Shaping a minibinder against a Deinococcus SCP2 domain

A methionine on a helix of the target, its flexible, oily side chain surrounded by binder residues, was the landmark of this site. The target was an SCP2 domain-containing protein from Deinococcus, possibly just one domain of it, and the binder was a 64-residue minibinder. All structures and binding outcomes here were computed, not measured.

Target sequence: MEARKTATQFRGLLQRMLQLQTENSDGNNSQRSLLRAQAVVAFVHHEPELTLVLSGRGSSVEVNWELPPTPPDLIFELPTAEIAHRFWLGELNVMAAITSGQIRMRGNLLKAIALLPSAAGSQAAYRQAVLEESEPGEGAPLV

Starting binder: NLSKKERKKEKKRKMKAFDALNKIFIKKLKKVYKNDLITKEEFKDVEKMYKNERESFKAELEKQ

Predicted complex (target, then binder):
Amino acid sequence: MEARKTATQFRGLLQRMLQLQTENSDGNNSQRSLLRAQAVVAFVHHEPELTLVLSGRGSSVEVNWELPPTPPDLIFELPTAEIAHRFWLGELNVMAAITSGQIRMRGNLLKAIALLPSAAGSQAAYRQAVLEESEPGEGAPLV
Amino acid sequence: NLSKKERKKEKKRKMKAFDALNKIFIKKLKKVYKNDLITKEEFKDVEKMYKNERESFKAELEKQ
């Protein structure tokens, strides 16, 4: 996958997104939505292979990078790097993507909908993480 | 050629399928609000999101 992120790179990107979400304290962040719904949601990516699991069943949101033995309440399956990127940016019409089979969503639809208010904050955090990645601590141009 | 006539029928079918799913989502949204899983303001924001997604999908189909 020459043009695609490695699993390590993509994990780092999503970890930064999650950190930025914590810093955005407007009261509608994804932590509150997950805890309020007591939701366990998995995002299964196939390009690269990377699974993100967010659990709101405890007193704070728990982050895991592999599927738990107990099935999540909700699973999004994101088959390509392009689809995953557009999903996290908020550039994918999710209802249309489900209808057309571009993505799969399985599980508890009520919990899926309960998480939607946090989508804008997650998308903003992801966009910020992507921008930070394209502005690395680069060497001086004179060399 | 049969692509123009068939494309029009396919657009109508796709819009019907989208609207069927959209109805299910709106019904579930009301239940989520009734169960106190979202606030009144969050409910209105999501309702507007669905309306915008429908309009965007319809516009995309009409371009084809």

That methionine was M95. The binder's first helix lay against it and against target L109, L110 and I113, a loop reached target R36 and A114, and the second helix ran from target R32 past P117 and L116 to N93. Each step mutated the parent, meaning the best design so far, and was judged against it. Mutated positions always belong to the binder.

Step 1 changed L to S at position 21 and Y to L at position 50. Both original residues rested on target M95, and Y50 also on L116. The variant was far less likely to bind, by the model, and had no reliable pose. Smaller side chains probably left the methionine poorly covered, though either mutation could have been responsible.

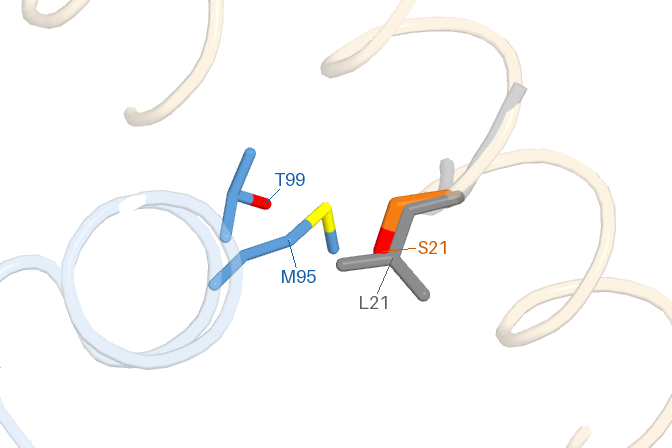
L to S at position 21 near target M95 and T99, overlaid on the parent's pose, with the old side chain gray, the new one orange and target residues blue. Each close-up shows one of several predicted models, with close polar atoms joined by dashes; a bond that most other predictions lack is treated as absent in the text.

Step 2 tried K to D at position 28 and E to Q at position 53. K28 had lain across target L109, L110 and I113, while E53 touched N93 and hydrogen-bonded to it through its own backbone. The pair was predicted to boost binding and became the parent. D28 retained only L110, but Q53 kept the N93 contacts and added a hydrogen bond to the backbone of M95, and binder M49 reached L116. Glutamine's amide can donate a hydrogen bond where charged glutamate cannot, which may explain the gain.

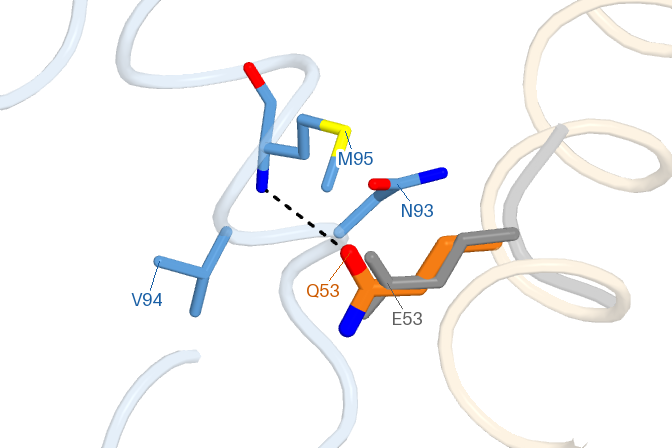
E to Q at position 53, with target N93, V94 and M95.

Step 3 made F to K at position 18 and E to Q at position 42. F18 had covered target M95 and A96, and E42 had formed a salt bridge with R36 and touched P117. This design scored far below the parent, with no dependable pose. Putting a charge on a nonpolar patch and removing one beside an arginine were both plausible causes.

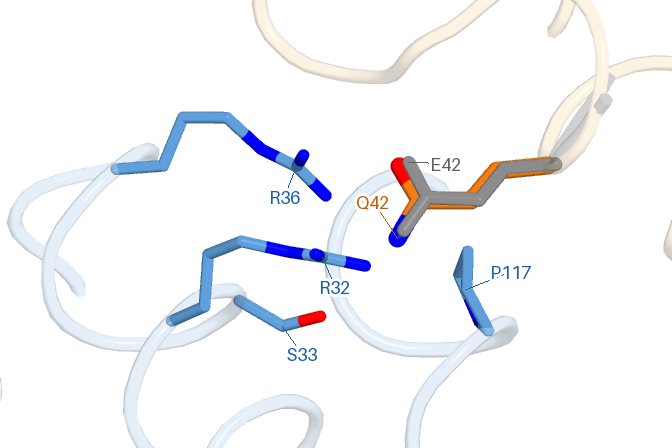
E to Q at position 42, overlaid on the parent's pose near target R32, R36 and P117.

Step 4 changed F to M at position 18 and F to I at position 57, replacing one ring on target M95 and A96 and another on A96. The mutations were expected to hurt badly. M18 had no stable contact, I57 only grazed N93, and binder N22 and F25 came off M95. F25 also traded L109 for L116. Losing both rings apparently loosened this end of the interface.

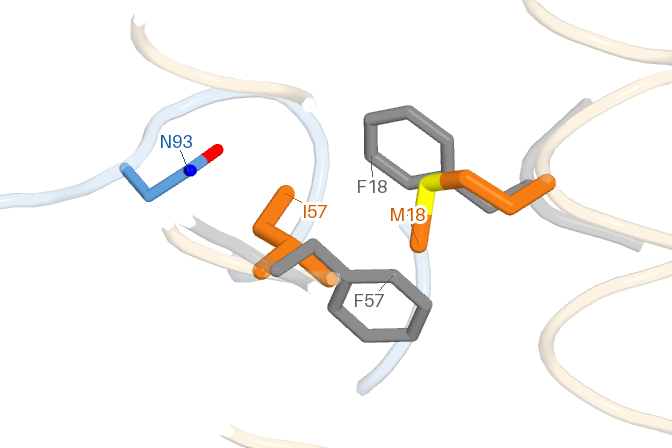
F to M at position 18 and F to I at position 57 near target N93, with the parent overlaid on the new pose.

Step 5 introduced L to F at position 37 and S to V at position 56. L37, in the loop, sat on target A114 and hydrogen-bonded to R36 through its backbone, whereas S56 only brushed N93. Predicted binding diminished sharply, and no trustworthy pose emerged. The ring may have crowded the loop, or valine, a poor helix former, may have disturbed the second helix.

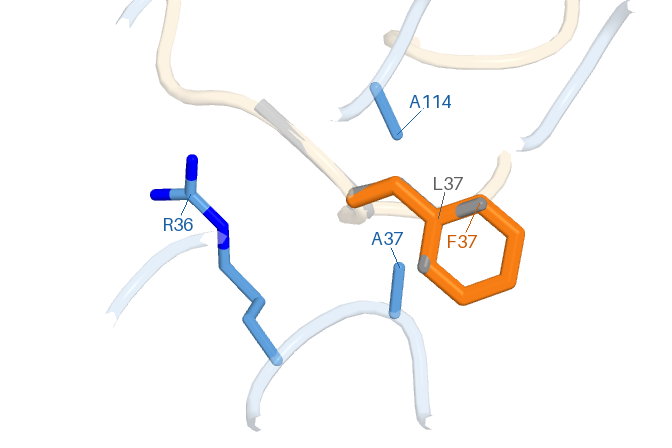
L to F at position 37, with target R36, A37 and A114.

Step 6 paired L to Q at position 21 with F to W at position 25. In the parent, L21 touched target M95, I98 and T99, and F25 touched M95 and L109. The variant scored level with the parent, which stayed. Q21 merely skimmed T99, while W25 spread over M95, I98, M105, L109 and I113. The larger ring may have made up for the lost leucine.

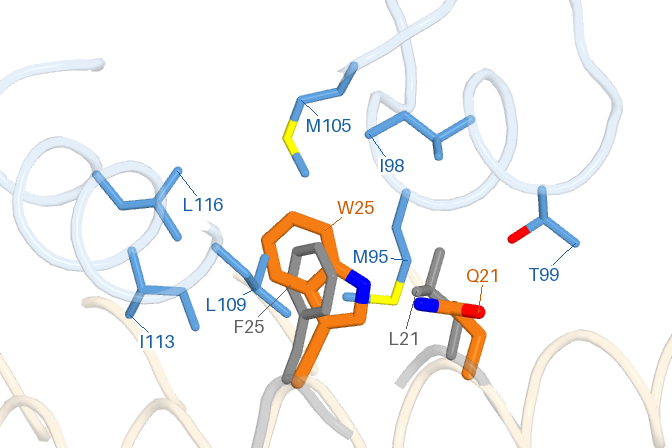
F to W at position 25 and L to Q at position 21, with target M95, I98, T99, M105, L109 and I113.

Step 7 changed L to E at position 29, which had leaned on target I113, and S to L at position 56, on the fringe of N93. By the model, binding became much less likely, and the pose was uncertain. A carboxylate against isoleucine is costly to bury and seemed the likelier cause, although position 56 could not be cleared.

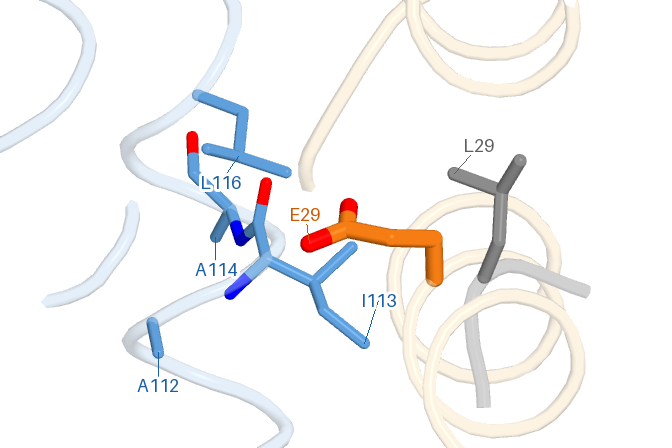
L to E at position 29, overlaid on the parent's pose near target I113, A114 and L116.

Step 8 combined F to M at position 18, N to G at position 22, D to S at position 36 and F to W at position 57. F18 and N22 had touched target M95, both phenylalanines had touched A96, and D36 had grazed R36. Predicted binding was about unchanged, so the parent remained. M18 again made no lasting contact, G22 and S36 barely reached the target, and binder Y50 lost L116, but W57 covered M95, A96 and T99. The contrast with step 4 suggested that a large ring at 57 could stand in for the one at 18.

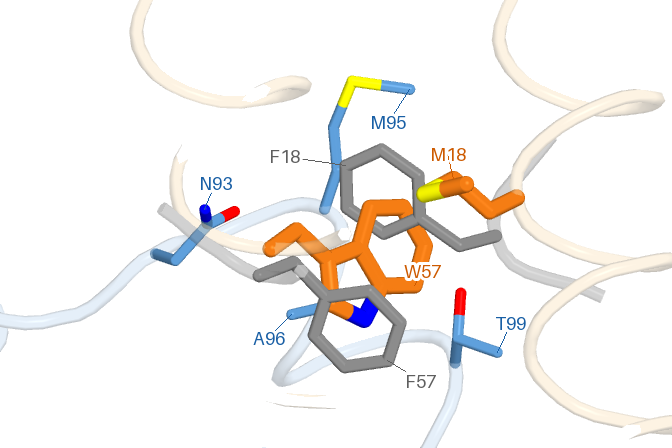
F to W at position 57 and F to M at position 18, with target N93, M95, A96 and T99.

Step 9 made F to I at position 25, K to R at position 31, E to Q at position 42 and F to V at position 57. The old residues had met target M95 and L109, L110, R36 and P117, and A96, respectively. The result scored far below the parent and could not be placed with confidence. Two rings and a salt-bridging charge went at once, so no single cause stood out.

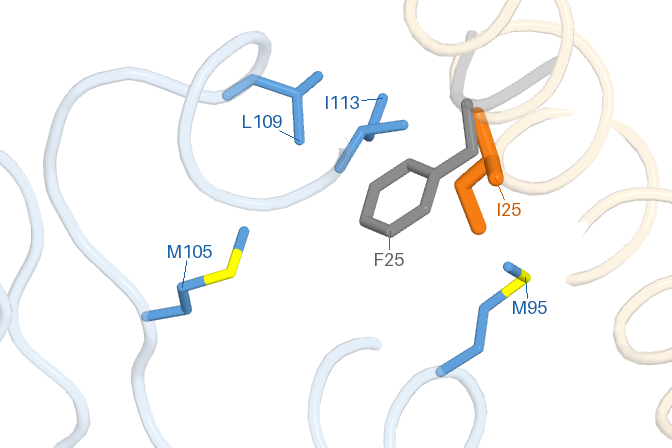
F to I at position 25, overlaid on the parent's pose near target M95, M105, L109 and I113.

Step 10 changed A to K at position 17, which had scarcely reached target T99, and N to L at position 22, which lay on M95. These mutations were expected to help and were carried forward. K17 rested against T99 and hydrogen-bonded to its backbone, L22 stayed on M95, and binder Q53 now also packed against M95. Lysine's reach and leucine's better match to a nonpolar neighbor could both have contributed.

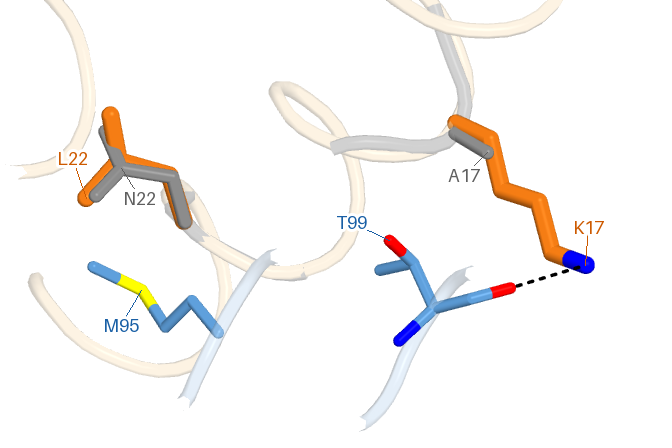
N to L at position 22 and A to K at position 17, with target M95 and T99.

Step 11 tried N to S at position 1, which had no regular target contact, and D to A at position 28, then touching target L109 and L110. The model found binding about equally likely, and the parent was kept. S1 stayed clear and A28 touched only L109. Binder F25 gained M105 and Y50 gained I113, while L21 lost T99. Removing the charge beside these leucines seemed to matter little.

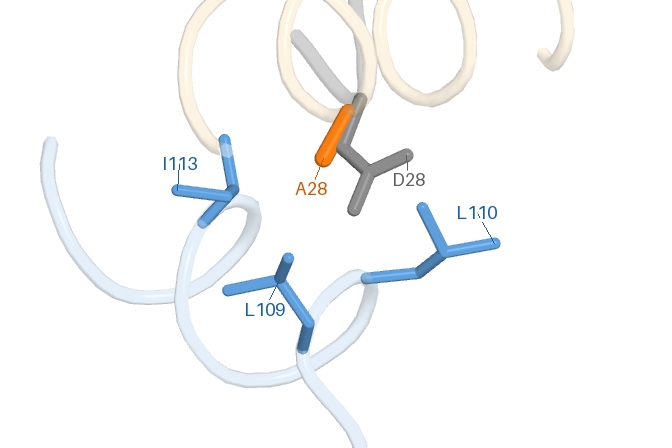
D to A at position 28, with target L109, L110 and I113.

Step 12 made F to W at position 25 and F to M at position 57. F25 had been on target M95, L109 and I113, and F57 on A96. The design scored alongside the parent and was not adopted. W25 added I98, M105 and L116, but M57 only brushed N93 and A96, and binder E42 lost a salt bridge to R32. Gains and losses may have canceled.

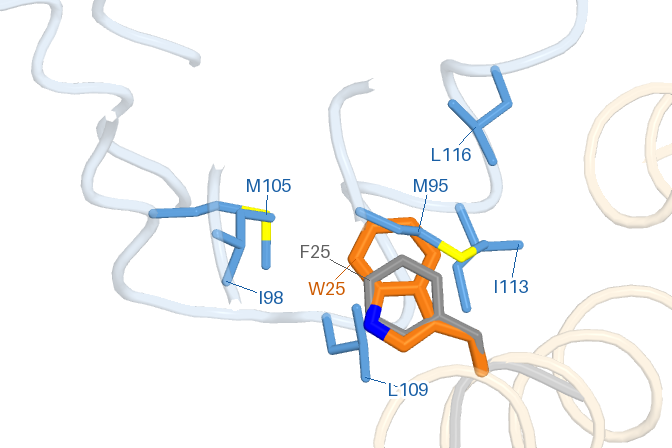
F to W at position 25, with target M95, I98, M105, L109, I113 and L116.

Step 13 combined D to A at position 28, T to D at position 39, Y to F at position 50 and S to D at position 56. D28 had touched target L109 and L110, Y50 had touched M95 and L116, and T39 and S56 had grazed R36 and N93, respectively. The variant scored above the parent and replaced it. D39 formed a salt bridge with R32, F50 kept tyrosine's partners, A28 sat on L109, D56 stayed peripheral, and binder F25 reached M105. Since alanine at 28 had made little difference in step 11, the new charge pair or the loss of a hydroxyl on a nonpolar surface seemed likelier reasons.

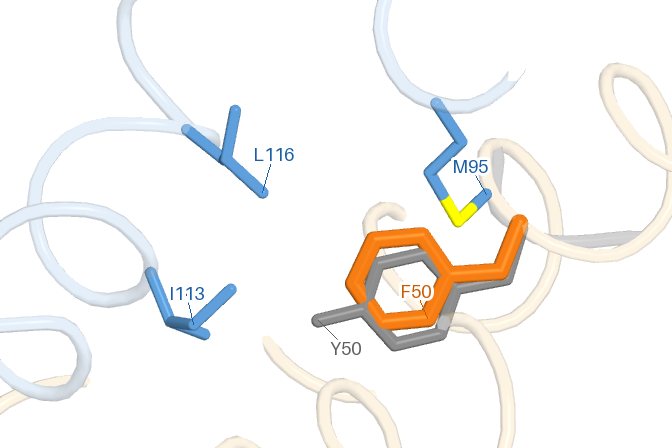
Y to F at position 50, with target M95, I113 and L116.

Step 14 changed K to E at position 31, on target L110, and F to H at position 57, on A96. The pair was expected neither to help nor to hurt, leaving the parent in place. Both new residues kept those contacts, although binder D39 lost its salt bridge to R32. These edge positions apparently tolerated polar side chains.

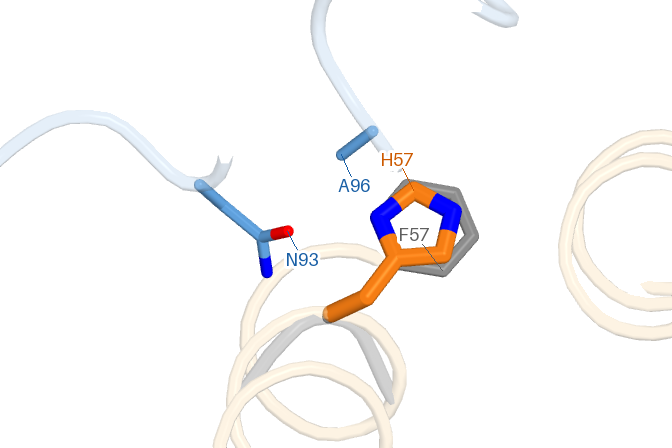
F to H at position 57, with target N93 and A96.

Step 15 tried F to W at position 18 and F to I at position 50. Both rings had flanked target M95, with F18 also on A96 and F50 on L116. The changes were predicted to diminish binding greatly. W18 kept its partners, but I50 lost steady contact. Binder L22 left M95, F25 left M105, and Q53 lost its hydrogen bond to M95. Together with step 1, this suggested that position 50 needed a ring, though neither step isolated it.

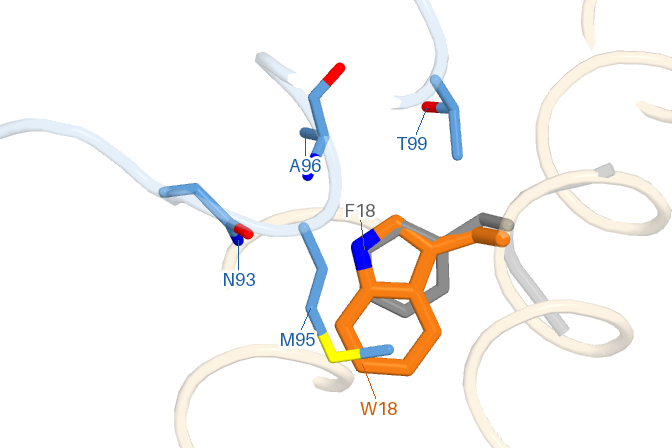
F to W at position 18, with target N93, M95, A96 and T99.

Step 16 made K to Q at position 31, which touched target L110, and D to G at position 36, at the margin of R36. Predicted binding held steady, and so did the parent. The new residues made similar contacts, while binder I38 lost A114 and D39 lost R32. Neither original charge appeared essential.

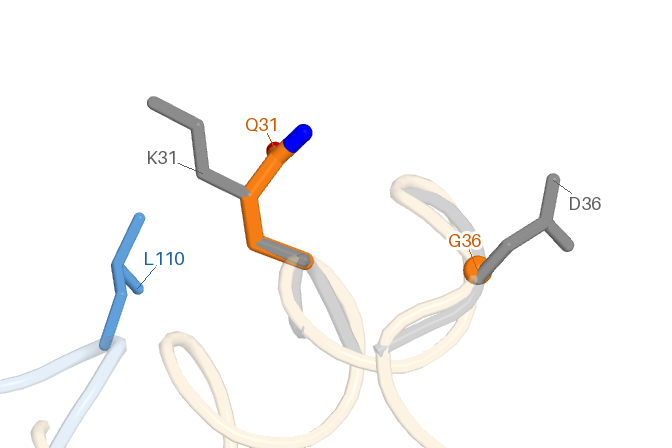
K to Q at position 31 and D to G at position 36, with target L110.

Step 17 combined K to E at position 31, D to S at position 56, F to H at position 57 and Q to I at position 64. K31 had met target L110, D56 had skimmed N93, F57 had met A96, and Q64 had no steady partner. The variant was about as likely to bind as the parent, by the model, and was set aside. Its contacts were essentially the same, again suggesting a permissive rim.

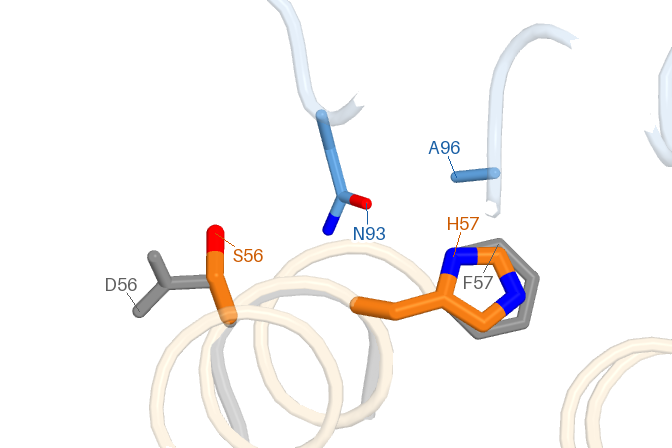
F to H at position 57 and D to S at position 56, with target N93 and A96.

Step 18 changed L to V at position 29, on target I113, and V to N at position 46, on L116 and P117. It scored far below the parent. V29 hardly reached I113 and N46 kept only P117, while binder V32 and L37 came off A114 and L21 came off T99. A shorter side chain and a polar one probably weakened the nonpolar seam between the proteins.

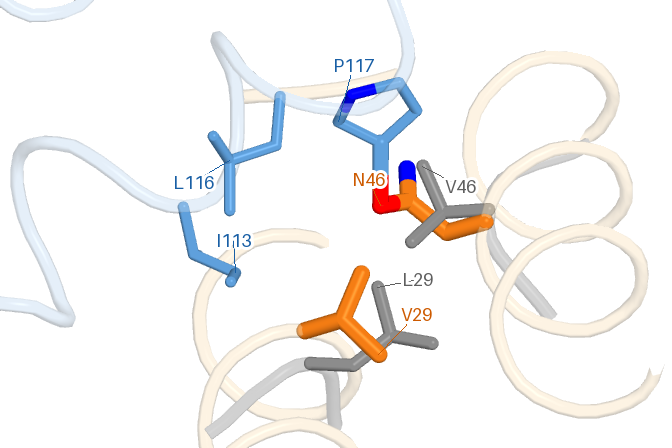
V to N at position 46 and L to V at position 29, with target I113, L116 and P117.

The best design was the one from step 13, carrying K17, L22, A28, D39, F50, Q53 and D56. It scored far above the starting binder and had a confidently predicted interface.

Final binder: NLSKKERKKEKKRKMKKFDALLKIFIKALKKVYKNDLIDKEEFKDVEKMFKNQREDFKAELEKQ

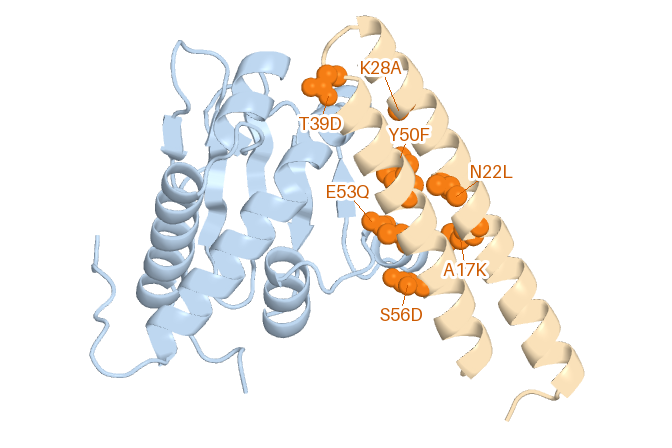
The final complex, with the target pale blue, the binder pale orange and side chains that differ from the start as orange spheres.

For this target, the predictions favored a nonpolar collar around M95, built from binder F18, L21, L22, F25 and F50. Tryptophan was tolerated at 25, and position 50 did well with phenylalanine or tyrosine. Binder L29, V32, L37, I38 and V46 continued that surface over target I113, A114, L116 and P117. Around it, the favored polar residues were K17 and Q53, hydrogen-bonding to the backbone of target T99 and M95, and acidic D39 and E42, facing the target's R32 and R36. Positions 31, 36 and 56 allowed some variety, and 57 accepted histidine, methionine or tryptophan.

The predictions disfavored designs with a charge at 18, a charged or shorter residue at 29, a ring at 37, a neutral 42, a polar 46, leucine or isoleucine at 50, or isoleucine or valine in place of the rings at 25 and 57. Because mutations always came in groups, each of these warnings is an inference.